Scientist: The target is a VWFC domain of Xenopus laevis Chordin, and the binder is a 92-residue minibinder.

Target sequence: EGCFFDGDRSWKAAGTRWHPFVPPFGLIKCAICTCKGSTGEVHCEKVTCPKLSCTNPIRANPSDCCKQCP

Starting binder: QNLSFTMKPASAYGGAELGREYRKLRLYINFLLLLQYDSLEAFREAAKKLKSIFLKFDKELVKEVAREVFEEAYKSKKEAKERLNVFLEVIQ

Predicted structure:
């Protein structure tokens, strides 16, 4: 059915995935949350970054969780 | 090493338990920002920028959640303890 996410005090539809918005941090790109609608549970986990083959990986934006090859 | 947590619906908690659990989970999400910094120096600087936010919570609760997160996020007890000590130094 749905979940209530206290971080931004909003209702989330069942099965949705979102990056949590948590003031004053803003959007937390290193976290991904899902709503288990049958129980109302919100499950959040750390984003898994891919392995890179380059020798000088960088974050395209400072707020990005994962690095990429230039 | 997938750090994760689950927030139950409000009906699953007692009154006092509910408030503390929500504050722990909010802190948990905030700590995920610090975990993106691999070097100890970058970690320290990020913690300094976030200090005023962490100080809005009860200090004992912040310490409790920090221990839990860092023990889960770092493979070695030595590194986890080092990160915890640096974090606690910054927010004191």

Where does the binder sit?

Colleague: Its strand pairs with the target strand around V42 to K46, while two helices cover target loops carrying D6 and the nonpolar V22, P24 and F25. All binding effects are estimated from computed structures, without experimental testing.

Scientist: Each step mutates the working design, the best so far. First is Y22I/R26F in helix 1, where Y22 rests against target D6 and R26 forms a salt bridge with it. Does this variant bind less or more avidly?

Colleague: Far less avidly, by prediction. No reliable pose emerges, so lost pairing with D6 is only a possible cause.

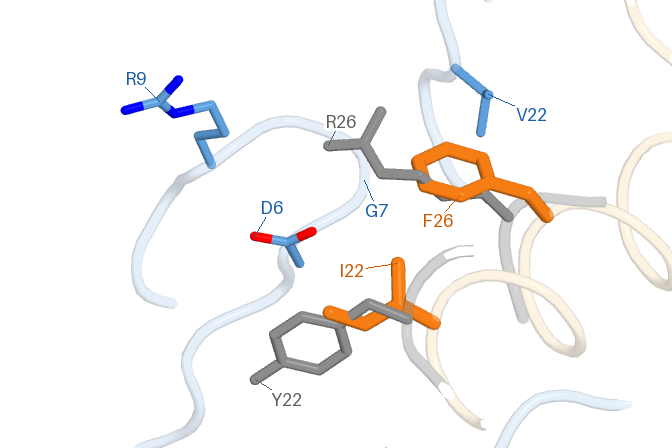
Y22I/R26F near target D6, G7, R9 and V22, with old side chains gray, new ones orange and target residues blue. Here and below, any dashes link polar atoms that lie close in one sampled model; the description keeps to bonds found in a majority of the models.

Scientist: Strand residue S4 lies against target E45, and loop residue K8 grazes target E41. Does S4V/K8H retain, exceed or fall short of the starting binding?

Colleague: It is predicted to fall far short. Without a dependable pose, neither mutation can be singled out.

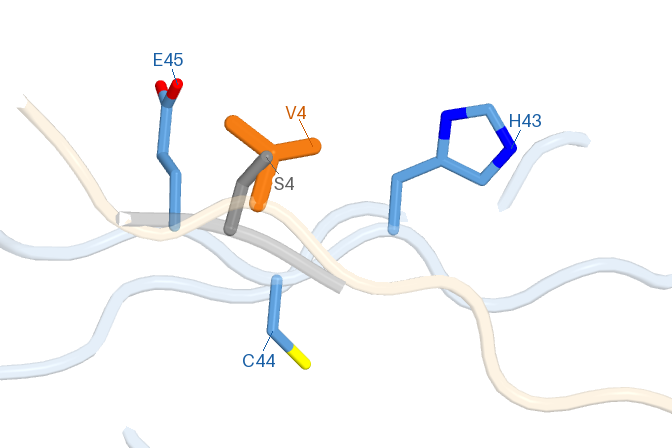
S4V beside target H43, C44 and E45.

Scientist: Binder F5 touches target C44 and pairs with its backbone, while R26 holds target D6. Does F5W/R26S leave binding unchanged?

Colleague: No, predicted binding goes down, and the placement is uncertain. Tryptophan may crowd the strand, or serine may be too short to reach D6.

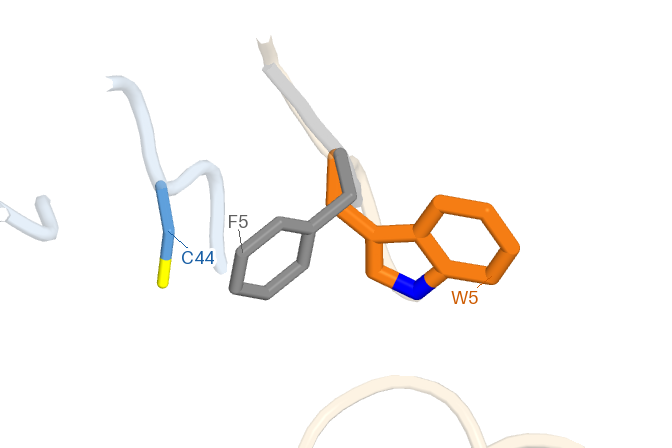
F5W beside target C44.

Scientist: In helix 1, Y22 meets target D6, and L33 meets target F25 and I28. What's the verdict on Y22E/L33A?

Colleague: Indifferent: no real predicted change, so the start stays. E22 has no lasting contact and binder R26 loses its salt bridge. A33 keeps both partners, suggesting leucine's bulk is dispensable.

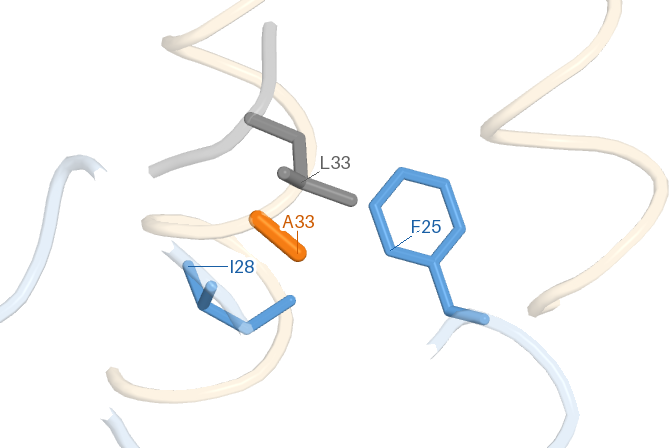
L33A beside target F25 and I28.

Scientist: Binder I29 touches target F5 and V22, and L50 in helix 2 touches target F25. What follows from I29L/L50G?

Colleague: Nothing, as predicted binding is about level, and neither is kept. L29 adds target P20 while G50 nearly lets go of F25, so a gain and a loss may cancel.

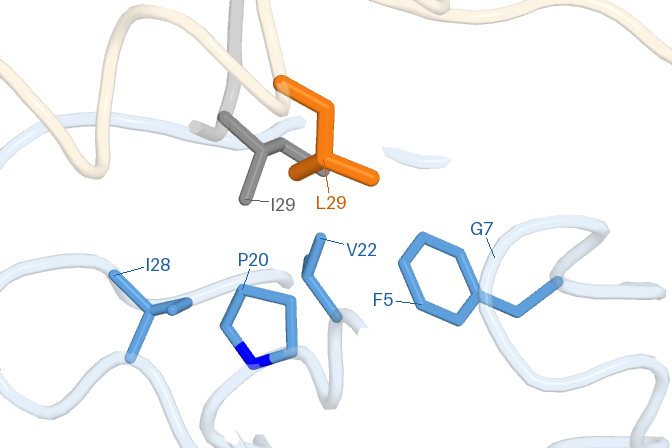
I29L among target F5, G7, P20, V22 and I28.

Scientist: Strand residue M7 nestles against target F5 and V42, and I29 against target F5 and V22. Does M7Y/I29Y bind less or more avidly?

Colleague: Far less avidly in the prediction, with no trustworthy pose. Two tyrosines may overfill the space around target F5.

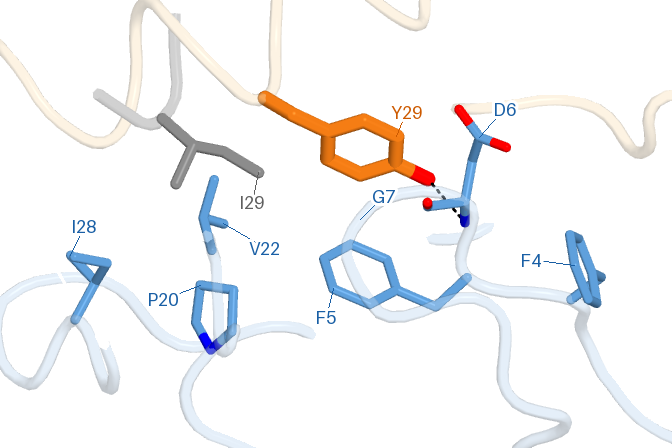
I29Y among target F4, F5, D6, G7, P20, V22 and I28.

Scientist: I29L/L33S changes the helix residues facing target F5 and V22, and F25 and I28, respectively. Does it retain, exceed or fall short of the starting binding?

Colleague: It far exceeds it in the model and becomes the working design. L29 shifts to target P20, I28 and C44, S33 only brushes the target, and binder R26 gains target V22 and P23. A smaller residue 33 may let the helix settle differently, though the credit belongs to the pair.

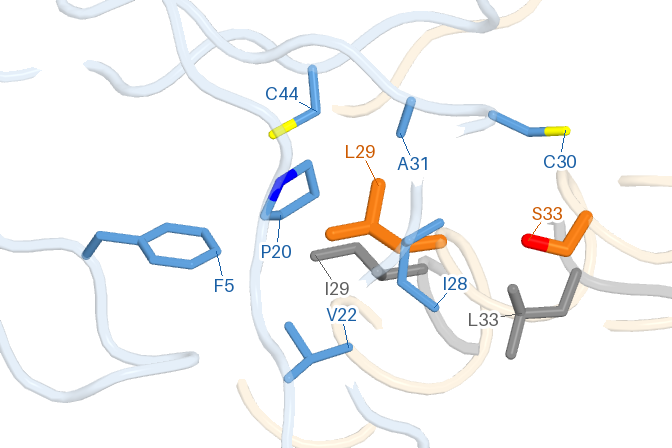
I29L/L33S among target F5, P20, V22, I28, C30, A31 and C44.

Scientist: Binder T6 touches target E41 and hydrogen-bonds to H43, while Q36 in helix 1 touches target C30 and hydrogen-bonds to R59. Does T6H/Q36Y leave binding unchanged?

Colleague: No, predicted binding dips slightly. H6 bonds to target E41 and H43, and Y36 spreads over target C30, K46, C49 and C65. Losing glutamine's side-chain bond to R59 may outweigh these additions.

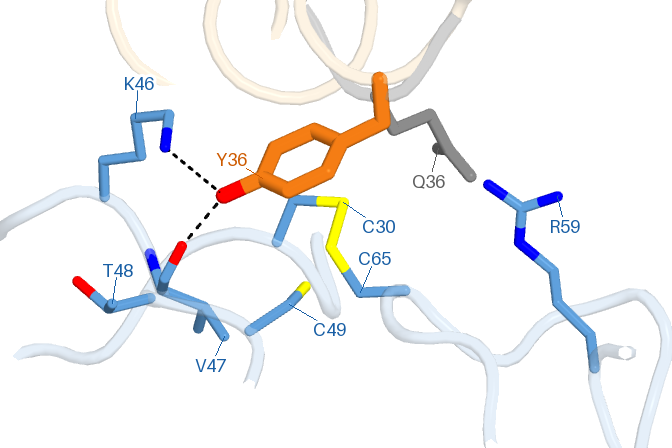
Q36Y among target C30, K46, V47, T48, C49, R59 and C65.

Scientist: Binder S4 sits on target E45, and R26 now engages target D6, V22 and P23. What's the verdict on S4V/R26F?

Colleague: Unfavorable: much weaker predicted binding. V4 adds target H43, and F26 lies on target G7, V22 and F25. The salt bridge goes, as do hydrogen bonds to target H43 and K46, so the strand pairing may be loosening.

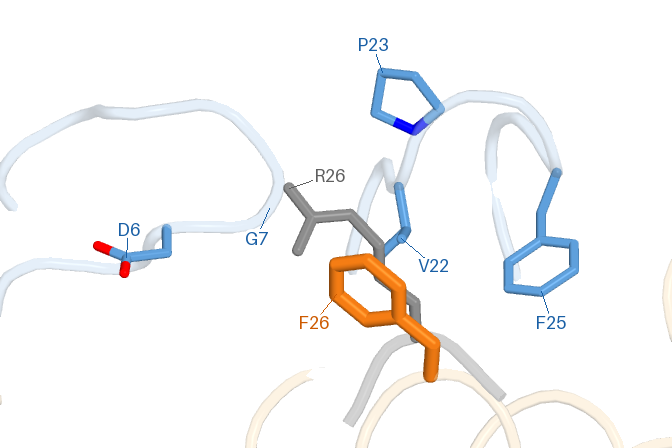
R26F among target D6, G7, V22, P23 and F25.

Scientist: R26F/N30I replaces that same arginine and N30, which touches target F25 one helical turn along. The consequence?

Colleague: Improvement, as predicted, making this the working design. F26 covers target D6, G7 and V22, and I30 covers V22 and F25. Isoleucine plausibly completes a nonpolar surface with the ring, although this variant also differs from the previous one in keeping S4.

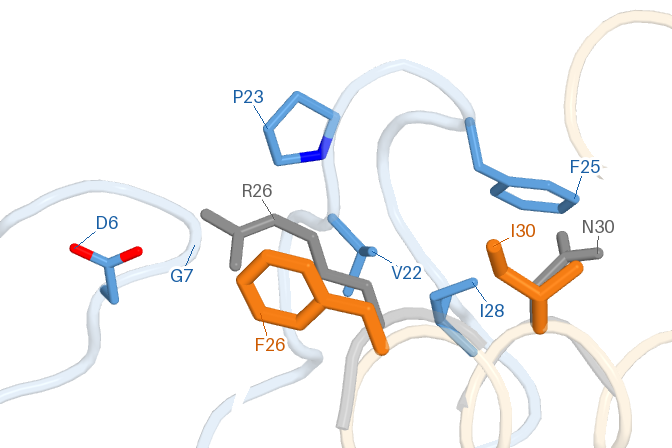
R26F/N30I among target D6, G7, V22, P23, F25 and I28.

Scientist: With F26 on that patch and S33 now against target F25, does F26R/S33D bind less or more avidly?

Colleague: About equally avidly, by prediction, so neither is adopted. R26 regains the salt bridge to target D6 but approaches the positive target R9, perhaps offsetting it. D33 contacts target F25 and I28.

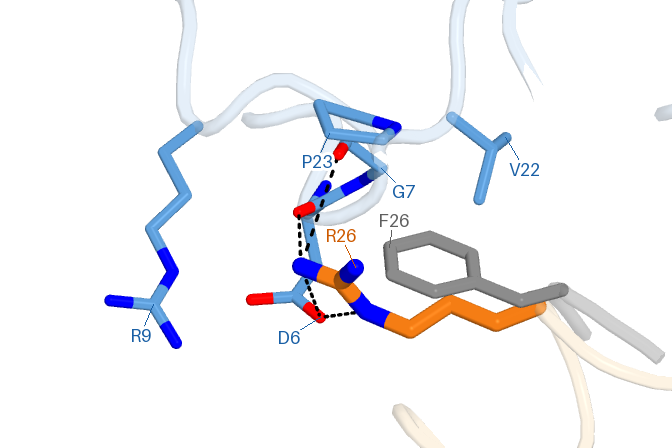
F26R among target D6, G7, R9, V22 and P23.

Scientist: Binder L35 leans on target K46, and Q36 meets target C30 and R59. Does L35Y/Q36Y retain, exceed or fall short of the working design's binding?

Colleague: It falls short in the model. Y35 keeps K46, and Y36 reaches target C30, V47, C49 and C65. The side-chain bond to R59 again disappears, a possible cost despite the broader contact.

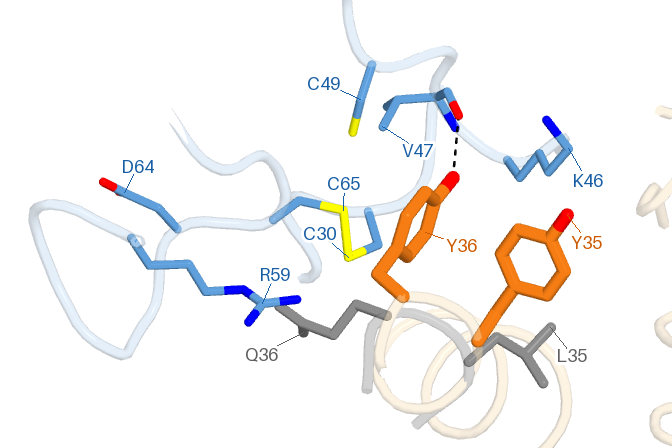
L35Y/Q36Y among target C30, K46, V47, C49, R59, D64 and C65.

Scientist: Binder K8 skims target G40 and E41, and Q36 bonds to target R59. Does K8H/Q36K leave binding unchanged?

Colleague: Yes, essentially unchanged by prediction, and the working design stands. H8 bonds to E41, and K36 to the backbone of target P62 and D64, which may compensate for placing a positive charge near R59.

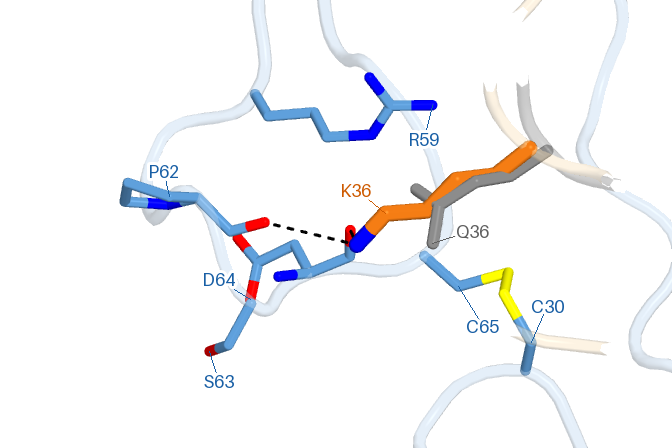
Q36K among target C30, R59, P62, S63, D64 and C65.

Scientist: In helix 1, Y28 has no stable target contact and L35 touches target K46. What's the verdict on Y28F/L35I?

Colleague: Indifferent: no real change is expected, so the pair is set aside. F28 just reaches target C44 and I35 just reaches K46, suggesting both are peripheral.

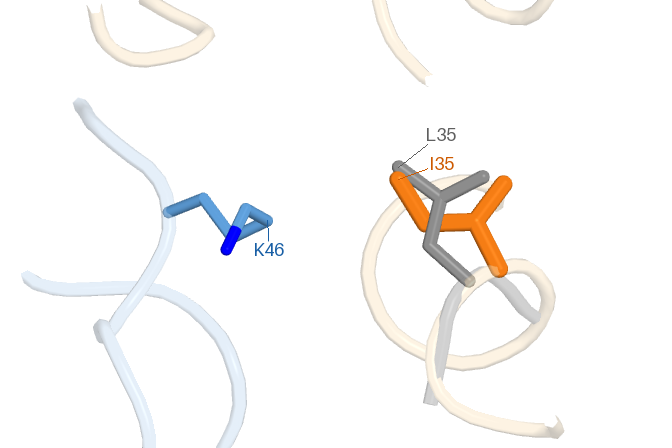
L35I beside target K46.

Scientist: Binder I30 spans target V22 and F25, and Q36 spans target C30 and R59. A verdict on I30V/Q36T?

Colleague: Decline, in predicted binding. V30 loses V22, and T36 still bonds to R59 but leaves target C30. Shorter side chains probably cannot bridge these partners.

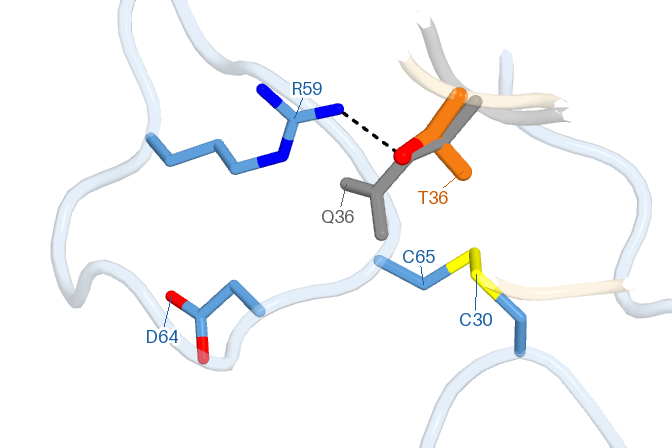
Q36T among target C30, R59, D64 and C65.

Scientist: Binder Y22 rests on target D6, while Y28 lacks a steady partner. Does Y22I/Y28F bind less or more avidly?

Colleague: Slightly more avidly, by prediction, and it becomes the working design. I22 keeps D6, F28 grazes target C44, and binder F26 and L32 gain target P23 and A31, respectively. The contacts don't clearly explain so small a gain.

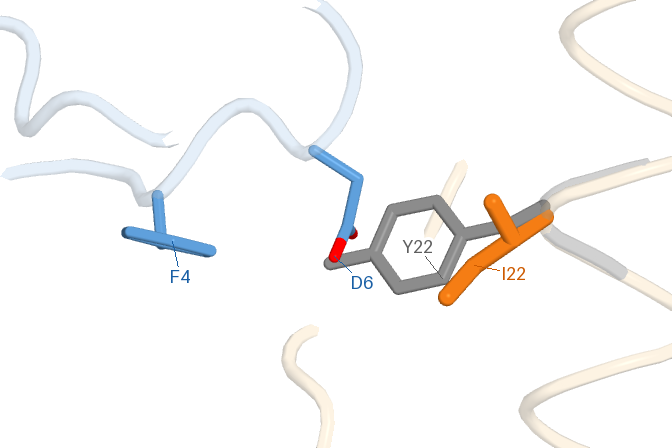
Y22I beside target F4 and D6.

Scientist: E21 in helix 1 makes no consistent contact, and K56 in helix 2 touches target P24. Does E21Q/K56S retain, exceed or fall short of the current binding?

Colleague: It is predicted to retain it, and is not carried forward. Q21 remains unengaged and S56 scarcely reaches P24, so the lysine contact seems to matter little.

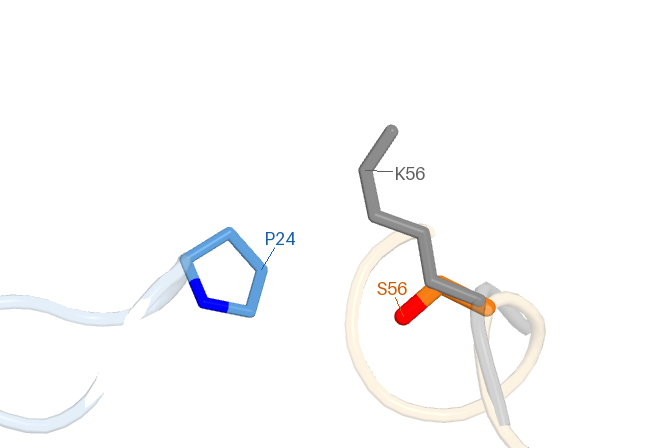
K56S beside target P24.

Scientist: Which design ranks best overall?

Colleague: The one carrying Y22I/R26F/Y28F/I29L/N30I/L33S, predicted to bind far better than the start, with a confidently modeled interface.

Its sequence: QNLSFTMKPASAYGGAELGREIRKLFLFLIFLSLLQYDSLEAFREAAKKLKSIFLKFDKELVKEVAREVFEEAYKSKKEAKERLNVFLEVIQ

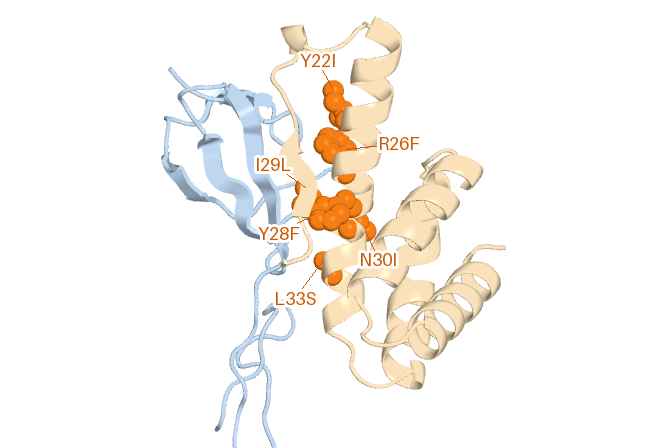
The final complex, with the target pale blue, the binder pale orange and side chains that differ from the start as orange spheres.

Scientist: What does this target want from a binder?

Colleague: The predictions favor backbone pairing of binder L3, F5 and M7 with target K46, C44 and V42, with S4 and T6 alongside. On helix 1 they favor nonpolar F26, L29 and I30 over the target's P20 to F25 loop, together with a small residue at 33. Arginine at 26 is a comparable option, at least alongside D33. Glutamine suits binder position 36, reaching target C30 while bonding to R59, and binder L50, I53 and F57 cover target P24 and F25.

They disfavor variants with valine at binder position 4, tyrosine or threonine at 36, F5W/R26S or M7Y/I29Y. Those mutations all come in pairs, so individual blame is uncertain, and R26F shows how differently one mutation can fare depending on its company.